Side-chain swaps in a minibinder against a Vibrio leucine-rich repeat protein

The target is a leucine-rich repeat protein from Vibrio.

Target sequence: MTTHTLEVNDVKFDKETGTIVSYEADYRDIEIPSHFDNVEVRIIGRNAFCHNWITNIILPNTLQRLDYGALSMNFITHIVVPESVEFIGEYALYMEDAEIKVDILNENADVDYCAIHSPEYLDELEEEDEL

Starting binder sequence: SESAKERFKKFLFFMGISFGLKIIKKQIKKGELDEELLEELAEVIKESGDPSLDEIVDMIEELLEAAKKGDSKEELQEKIEKLMEKLDEVEAAQ

Predicted starting complex, target first:
């Protein structure tokens, strides 16, 4: 199996903001290029890749934001979030039935408290730390 | 917090509806629309009692009626696309 590098027809892409609005293809092991038609990919939009059975995704180092639910409800077990990313929104990396290892390279990124885990899961972690 | 748990419940609810609509969209492409799934989605939304979703229910029922009348794939595809866009708008307004 080889990783598929997305082409512009695999997505709905807003060239004015550099936003992937929605994923329109069925590949599960994918790479997002840094550009579509010479426009930088800067934002993965609200719920853009939600529920697409994705198992692996490589993010471009032009990316600035993962918005609300951007990669939610997939089967990603490990993801590297490039240093260029400054914001990770609510549930952007939430996986219902999979544990995900997230390597956030930008130590100063604004990462929502629930970007990766449910509030119930986070409550459990807090209780274990107190024991 | 309780507020975070409420937002998460809403997220899960919207994702469940969105997933069902994504399945319907794929079925329309194949010419194999499952009307029972569409009816079930409408019922789940009605049972939630959330008036912000009334237009979503109306749009689901319009799609179901169009399918029963034998409207073209292209017409059904347009309707499901608008429905999914509207669902995204309603979720974002929460």
């Amino acid at each position: 199996m080889t990783t598929h590098t997305l082409e512009v027809n695999d997505v709905k892409f807003d060239k004015e903001t550099g936003t992937i609005v929605s994923y329109e293809a069925d590949y599960r092991d994918i790479e997002i290029p840094s550009h579509f038609d010479n426009v930088e990919v800067r934002i993965i939009g609200r719920n853009a890749f939600c529920h697409n059975w994705i198992t692996n995704i490589i993010l471009p180092n032009t990316l600035q934001r993962l918005d609300y639910g951007a990669l939610s409800m997939n089967f990603i077990t490990h993801i590297v979030v490039p240093e260029s990313v400054e914001f990770i929104g609510e549930y952007a990396l939430y996986m219902e039935d999979a544990e995900i290892k997230v390597d956030i390279l930008n130590e100063n990124a604004d990462v929502d408290y629930c970007a990766i885990h449910s509030p119930e899961y986070l409550d459990e972690l807090e209780e274990e730390d107190e024991l | 917090s309780e507020s975070a748990k409420e937002r998460f419940k809403k997220f899960l609810f919207f994702m469940g509806i969105s997933f069902g609509l994504k399945i319907i969209k794929k079925q329309i492409k194949k010419g194999e629309l499952d009307e029972e799934l569409l009816e079930e989605l409408a019922e789940v939304i009605k049972e939630s009692g959330d008036p912000s979703l009334d237009e979503i229910v109306d749009m689901i029922e319009e799609l179901l009626e169009a399918a029963k009348k034998g409207d073209s794939k292209e017409e059904l595809q347009e309707k499901i696309e608008k429905l999914m866009e509207k669902l995204d708008e309603v979720e974002a307004a929460q």

All structures and outcomes here are computed, and none has been checked by experiment.

The first mutant of the binder is Lys5→Tyr + Glu81→Tyr + Ala92→Trp. Lys5, in helix 1, touches target Pro119 and Glu120 and forms a salt bridge with Asp123. In helix 4, Glu81 pairs with target Lys12 and Ala92 rests against target Arg46. The combination is predicted to be neutral, so the starting design remains the template for further swaps. Tyr5 and Tyr81 replace the salt bridges with hydrogen bonds to the same partners, and Trp92 still meets Arg46, suggesting a roughly even trade.

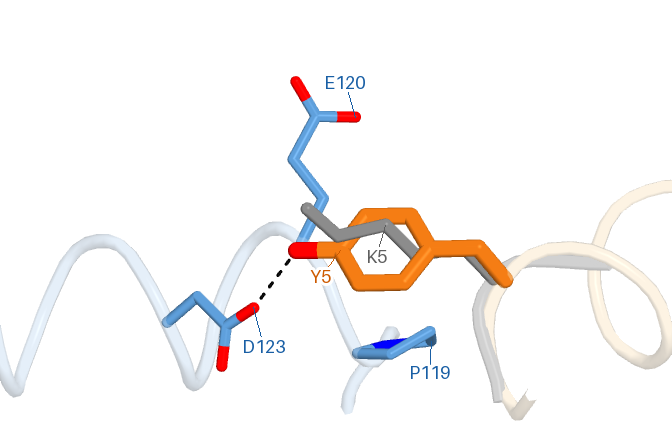
Lys5→Tyr near target Pro119, Glu120 and Asp123, with the old side chain gray, the new one orange and target residues blue. The close-ups each come from a single predicted structure, whose polar contacts are dashed; the discussion ignores those that don't recur across predictions.

Next comes Ser18→Leu + Asp50→Val + Asp88→Asn. Ser18 in helix 1 and Asp50 in a loop have no lasting target contact, while Asp88 in helix 4 grazes target Arg46 and Asn47. This is predicted to stabilize the complex and becomes the template. Leu18 reaches target Cys50, Asn88 hydrogen-bonds to Asn47, and Val50 stays clear of the target. Either new contact could contribute, as could shedding negative charge against an acidic target.

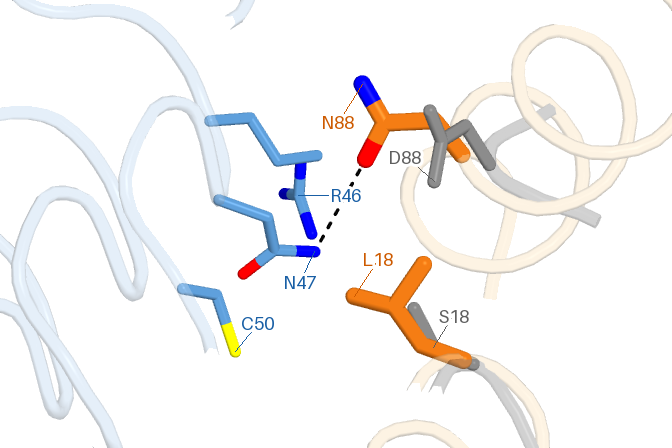
Asp88→Asn and Ser18→Leu with target Arg46, Asn47 and Cys50.

Met15→Gln changes a helix 1 residue that lies against target Cys50 and Met73 and has a backbone hydrogen bond with His51. The swap is expected to help and is carried forward. Gln15 keeps the backbone bond and the Met73 contact, adds hydrogen bonds to Asn47 and His51, and packs against His51. Leu18 now touches target Asn47. Glutamine has about methionine's reach, and its amide tip probably suits these polar neighbors better.

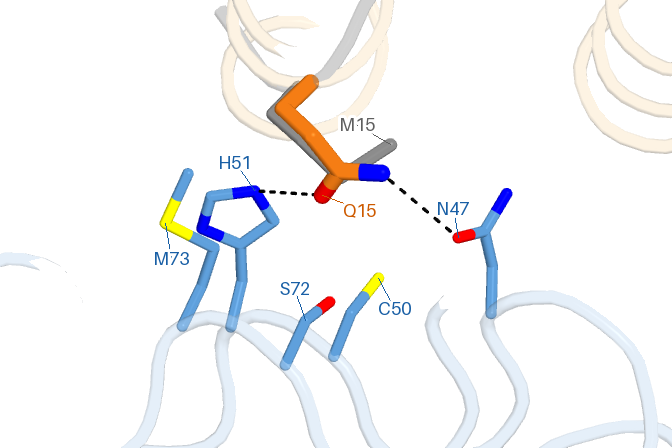
Met15→Gln among target Asn47, Cys50, His51 and Met73.

Asn88→Tyr + Glu91→Asn + Ala92→Val alters helix 4, where all three positions contact target Arg46. Asn88 also hydrogen-bonds to Asn47, while Glu91 makes a salt bridge with Arg46 and hydrogen bonds to Asn47 and Tyr68. The mutant is predicted to be severely damaging. Tyr88 leans on target Ser22 and Asn47, Asn91 only touches Arg46, and Val92 hardly reaches it. Losing the polar network is the likely cost, though no single swap can be blamed.

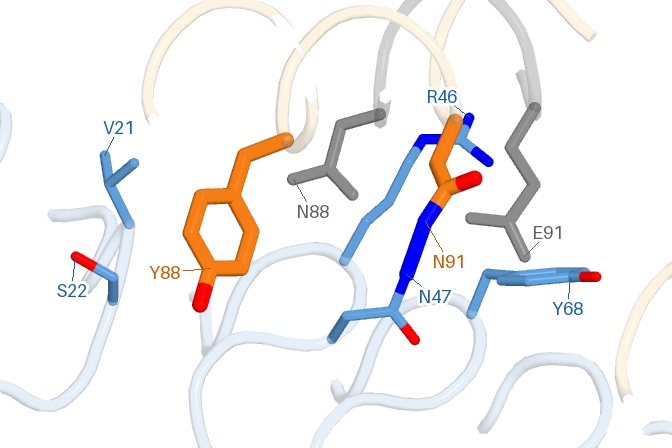
Asn88→Tyr and Glu91→Asn near target Ser22, Arg46, Asn47 and Tyr68.

Arg7→Lys replaces the helix 1 partner in a salt bridge with target Glu90. It is predicted to be tolerated without gain, and the template keeps arginine. Lysine forms the same bridge, so either positive side chain appears to serve.

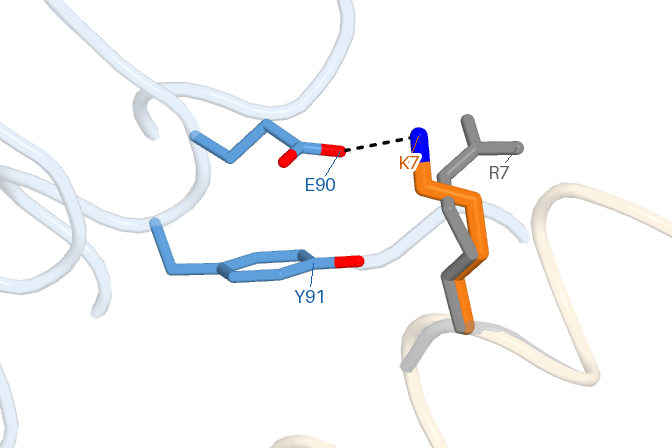
Arg7→Lys beside target Glu90 and Tyr91.

In Phe8→Glu + Lys29→Arg + Glu91→Val, the helix 1 residue Phe8 starts out nestled against target Tyr91, Tyr94, Ser118 and Pro119, with a backbone hydrogen bond to Tyr91. Lys29 brushes target Glu24, and Glu91 holds its polar network. The prediction is a strongly destabilized complex. Glu8 retains only Pro119 and sits near the like charge of target Glu120, Val91 keeps only Tyr68 packing, and Arg29 changes little. Binder Lys5 and Phe11 lose contacts too. Disrupting the aromatic and polar sites together probably explains the drop.

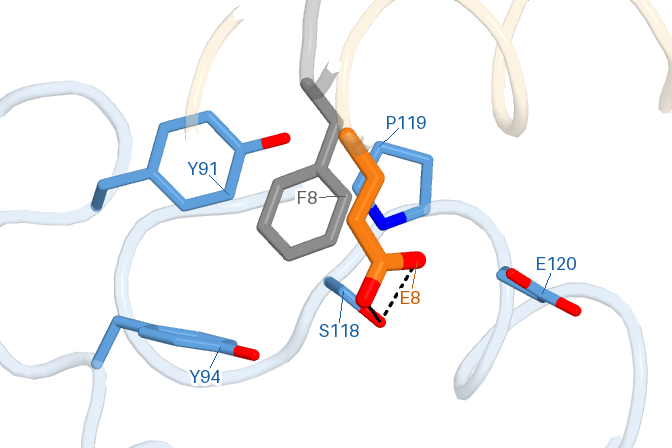
Phe8→Glu with target Tyr91, Tyr94, Pro119 and Glu120.

Ala4→Ser + Glu6→Gln + Val50→Lys involves Ala4, which touches target Pro119, and two positions without persistent target contacts. The predicted effect is neutral, leaving the template as it is. Ser4 still meets Pro119 and the other two stay out of contact, consistent with permissive positions.

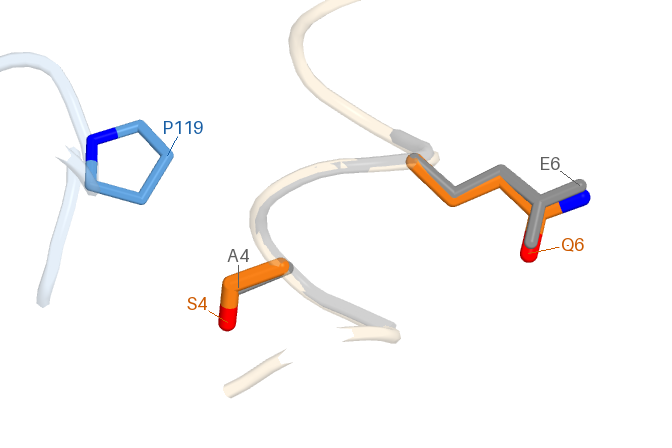
Ala4→Ser and Glu6→Gln, shown with target Pro119.

Leu12→Ala shortens a helix 1 side chain that only skims target Met73 and Tyr94. It is expected neither to help nor to hurt, and is not adopted. Ala12 has no stable target contact and binder Gln15 loses its packing against His51, but neither loss seems to matter much.

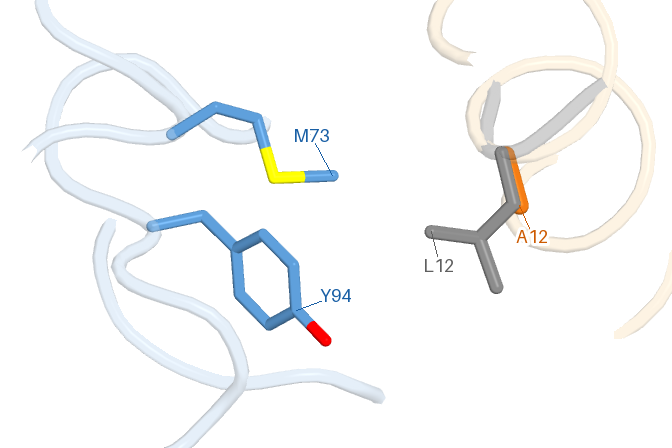
Leu12→Ala near target Met73 and Tyr94.

Phe8→Tyr + Phe19→Asp + Lys29→Arg changes Phe8 at the target's tyrosines, Phe19 against target His51 and Trp53, and the marginal Lys29. This set is predicted to be highly deleterious. Tyr8 preserves the old contacts and adds a hydrogen bond to Tyr94, and Arg29 gains a salt bridge with target Asp26. Asp19, however, loses Trp53. A short, charged group is a poor partner for an indole ring, making that swap the main suspect, although it is not isolated here.

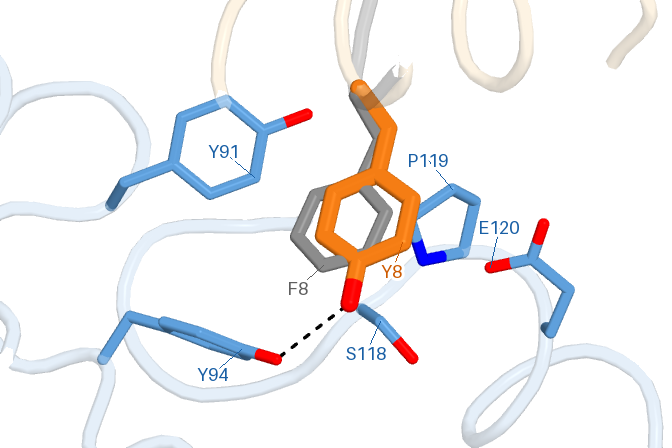
Phe8→Tyr with target Tyr91, Tyr94, Ser118 and Pro119.

Phe8→Asn, on its own, replaces the ring lying against target Tyr91, Tyr94, Ser118 and Pro119. It is expected to hurt badly. Asn8 hydrogen-bonds to Tyr91 and Glu120 but gives up the ring's packing. Binder Lys5 also loses target Pro119 and Asp123, and Phe11 loses Met73, just as with Glu8. The ring seems to seat this whole end of the helix, a job the new hydrogen bonds cannot take over.

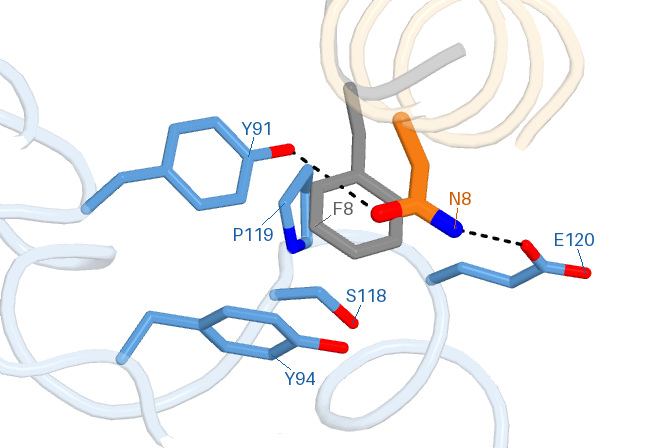
Phe8→Asn among target Tyr91, Tyr94, Pro119 and Glu120.

One helical turn along, Phe11→Thr changes the residue that fits among target Tyr68, Met73, Tyr91 and Tyr94. The complex is predicted to be greatly destabilized. Thr11 hydrogen-bonds to Tyr68 and touches Tyr91 but misses Met73 and Tyr94. Binder Phe8 loses its backbone bond, and Gln15 shifts from His51 toward target Cys50 and Ser72. Threonine is probably too small for this largely aromatic site.

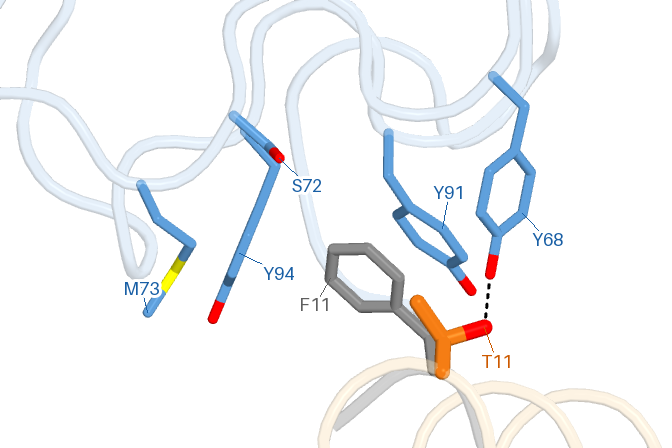
Phe11→Thr with target Tyr68, Met73, Tyr91 and Tyr94.

Phe19→Arg exchanges the helix 1 ring that contacts target His51 and Trp53. The swap is predicted to be very damaging. No reliable bound arrangement emerges, so the new contacts are unknown. Together with the Asp19 mutant, this suggests that the site prefers an aromatic ring to either charge.

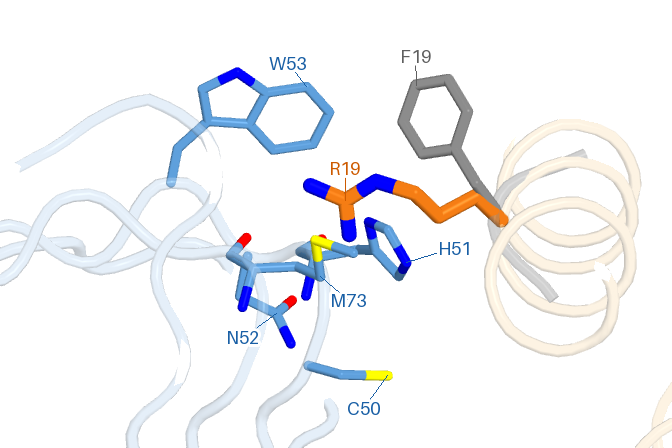
Phe19→Arg laid onto the earlier design's pose, near target His51 and Trp53.

Lys5→Arg + Gln15→Arg + Glu91→Ala changes Lys5, paired with target Asp123, along with Gln15 and Glu91, which both hydrogen-bond to target Asn47. A large loss of stability is predicted. Arg5 keeps the salt bridge and Arg15 still bonds to His51, but Ala91 scarcely touches Arg46. Neither position 15 nor 91 now bonds to Asn47, and binder Asn88 lets go of it too, which plausibly accounts for much of the damage.

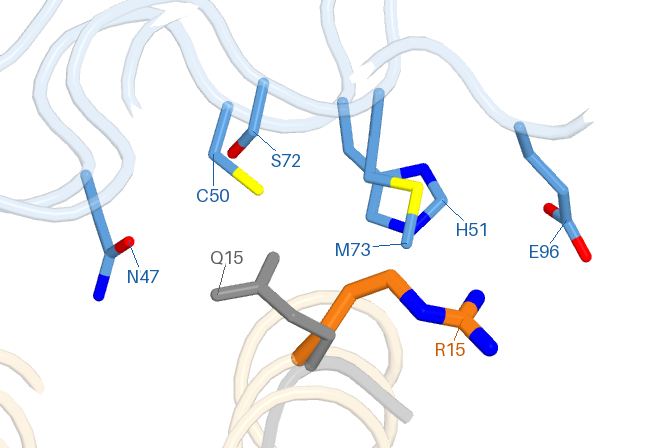
Gln15→Arg near target Asn47, His51 and Met73.

Phe11→Gln puts a flexible amide in place of the ring between target Tyr68, Met73, Tyr91 and Tyr94. This is predicted to be strongly deleterious. Gln11 reaches only Tyr68 and Tyr91, and the binder's Phe8 and Gln15 lose hydrogen bonds as they do with threonine. Extra length apparently cannot replace a broad, flat surface.

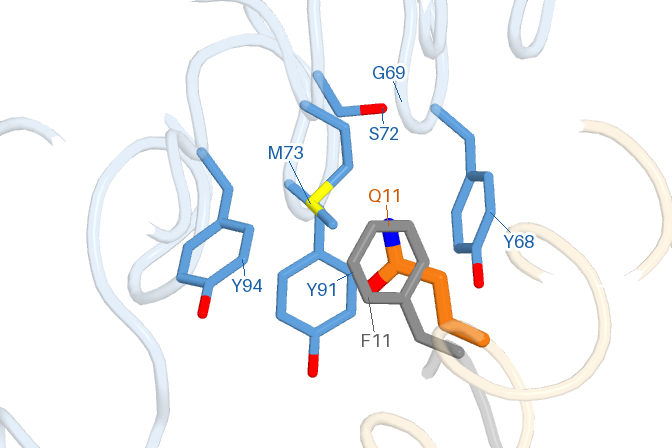
Phe11→Gln with target Tyr68, Met73, Tyr91 and Tyr94.

Glu91→Ala alone removes the binder carboxylate that engages target Arg46, Asn47 and Tyr68. It is expected to hurt. Ala91 keeps only some packing on Tyr68, supporting a real role for the salt bridge and hydrogen bonds. The predicted loss is smaller than when Arg5 and Arg15 accompany it, so those swaps probably add a cost of their own.

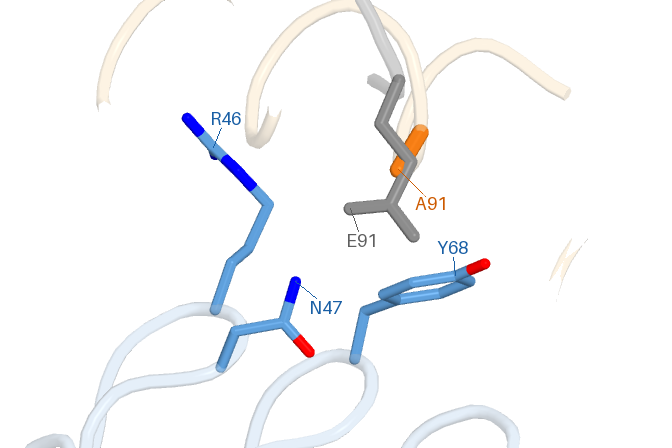
Glu91→Ala beside target Arg46, Asn47 and Tyr68.

Gln15→Asn + Leu18→Phe + Phe19→Met covers a stretch of helix 1 where Gln15 bonds to target Asn47 and His51, Leu18 touches Asn47, and Phe19 meets His51 and Trp53. The mutant is predicted to destabilize the complex. The shorter Asn15 holds His51 but not Asn47, Phe18 contacts Asn47 as leucine did, and Met19 loses Trp53. Either missing contact could be responsible.

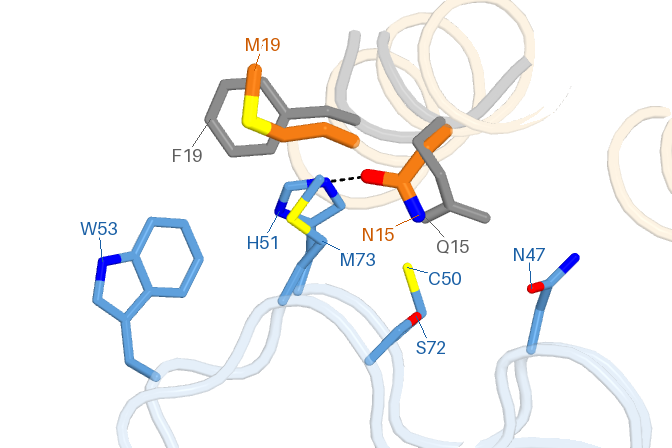
Gln15→Asn and Phe19→Met with target Asn47, His51 and Trp53.

Ser1→Asp + Gln15→Ser + Glu91→Met changes the binder's first residue, in faint contact with target Asp123, plus the polar links from Gln15 to target Asn47 and His51 and from Glu91 to Arg46, Asn47 and Tyr68. The combination is predicted to be damaging. Asp1 brings a like charge near Asp123, Ser15 retains only the backbone bond to His51, and Met91 touches Asn47 and Tyr68 without hydrogen bonding. All three could contribute.

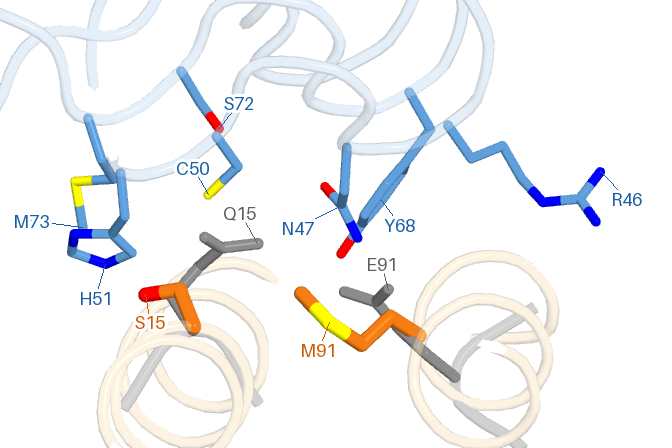
Gln15→Ser and Glu91→Met near target Arg46, Asn47, His51 and Tyr68.

Lys25→Gly removes a helix 1 side chain that forms a salt bridge with target Glu24. The swap is predicted to be tolerated, with no benefit, and the template is unchanged. Gly25 makes no regular target contact, so the bridge seems dispensable, as ion pairs at an interface's edge often are.

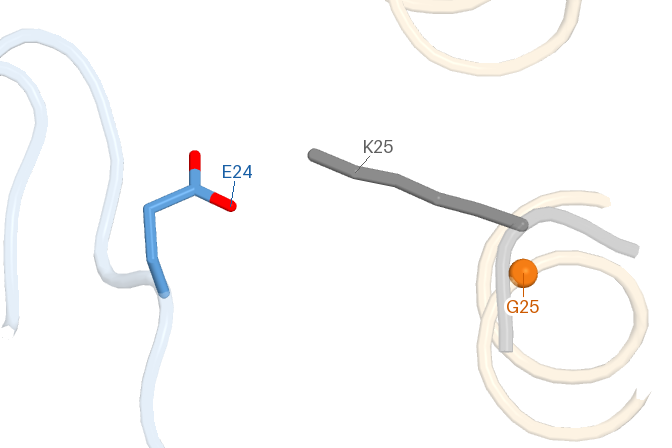
Lys25→Gly next to target Glu24.

Phe11→Val places a small hydrophobic group where the ring meets target Tyr68, Met73, Tyr91 and Tyr94. It is expected to hurt severely. Val11 touches only Tyr91, and binder Phe8 again loses its backbone bond. Since valine fails alongside threonine and glutamine, the site likely needs the ring's size and shape as well as its nonpolar character.

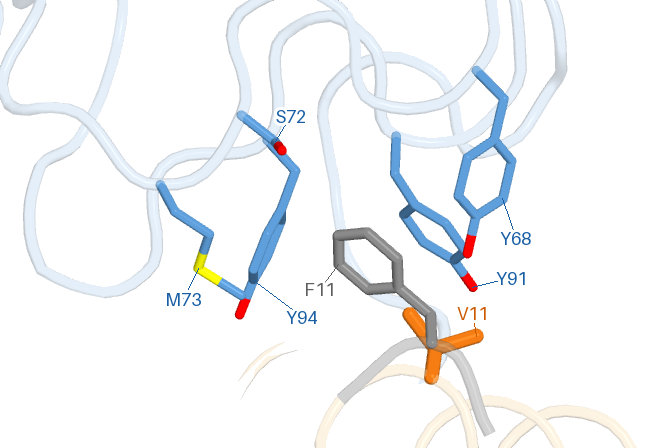
Phe11→Val with target Tyr68, Met73, Tyr91 and Tyr94.

The best design overall is the template carrying Met15→Gln + Ser18→Leu + Asp50→Val + Asp88→Asn. It is predicted to form a more stable complex than the starting binder, with a confidently modelled interface.

Final binder sequence: SESAKERFKKFLFFQGILFGLKIIKKQIKKGELDEELLEELAEVIKESGVPSLDEIVDMIEELLEAAKKGDSKEELQEKIEKLMEKLNEVEAAQ

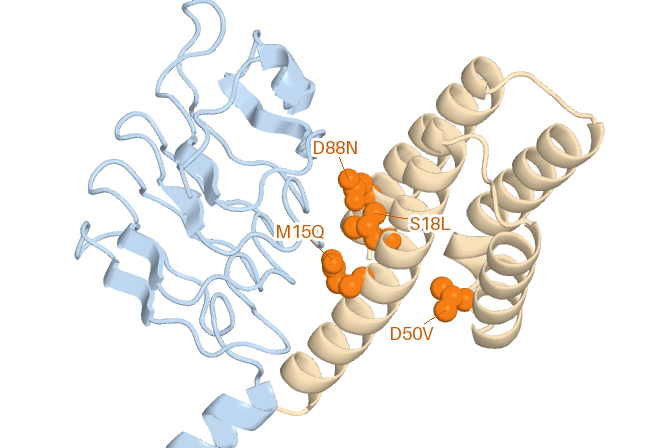
The final complex, with the target pale blue, the binder pale orange and side chains that differ from the start as orange spheres.

Against this target, the predictions favor a row of aromatic rings on binder helix 1: Phe8 against target Tyr91, Tyr94 and Pro119, Phe11 among Tyr68, Met73, Tyr91 and Tyr94, and Phe19 on His51 and Trp53. They also favor a polar network around target Asn47. Binder position 15 does best with glutamine, long enough to bond to both Asn47 and His51, and position 91 with glutamate, which ties together Arg46, Asn47 and Tyr68. Asn88 and Leu18 add contacts here, although their predicted benefit is seen only as part of a group.

The predictions disfavor small, polar or charged replacements for the three rings, even ones that add hydrogen bonds, and the loss of the carboxylate at binder position 91. New negative charges near target Glu120 or Asp123 also look unpromising, though they appear only in combined swaps. Binder positions 4, 6, 12, 25 and 50 look more forgiving, and position 7 accepts either arginine or lysine.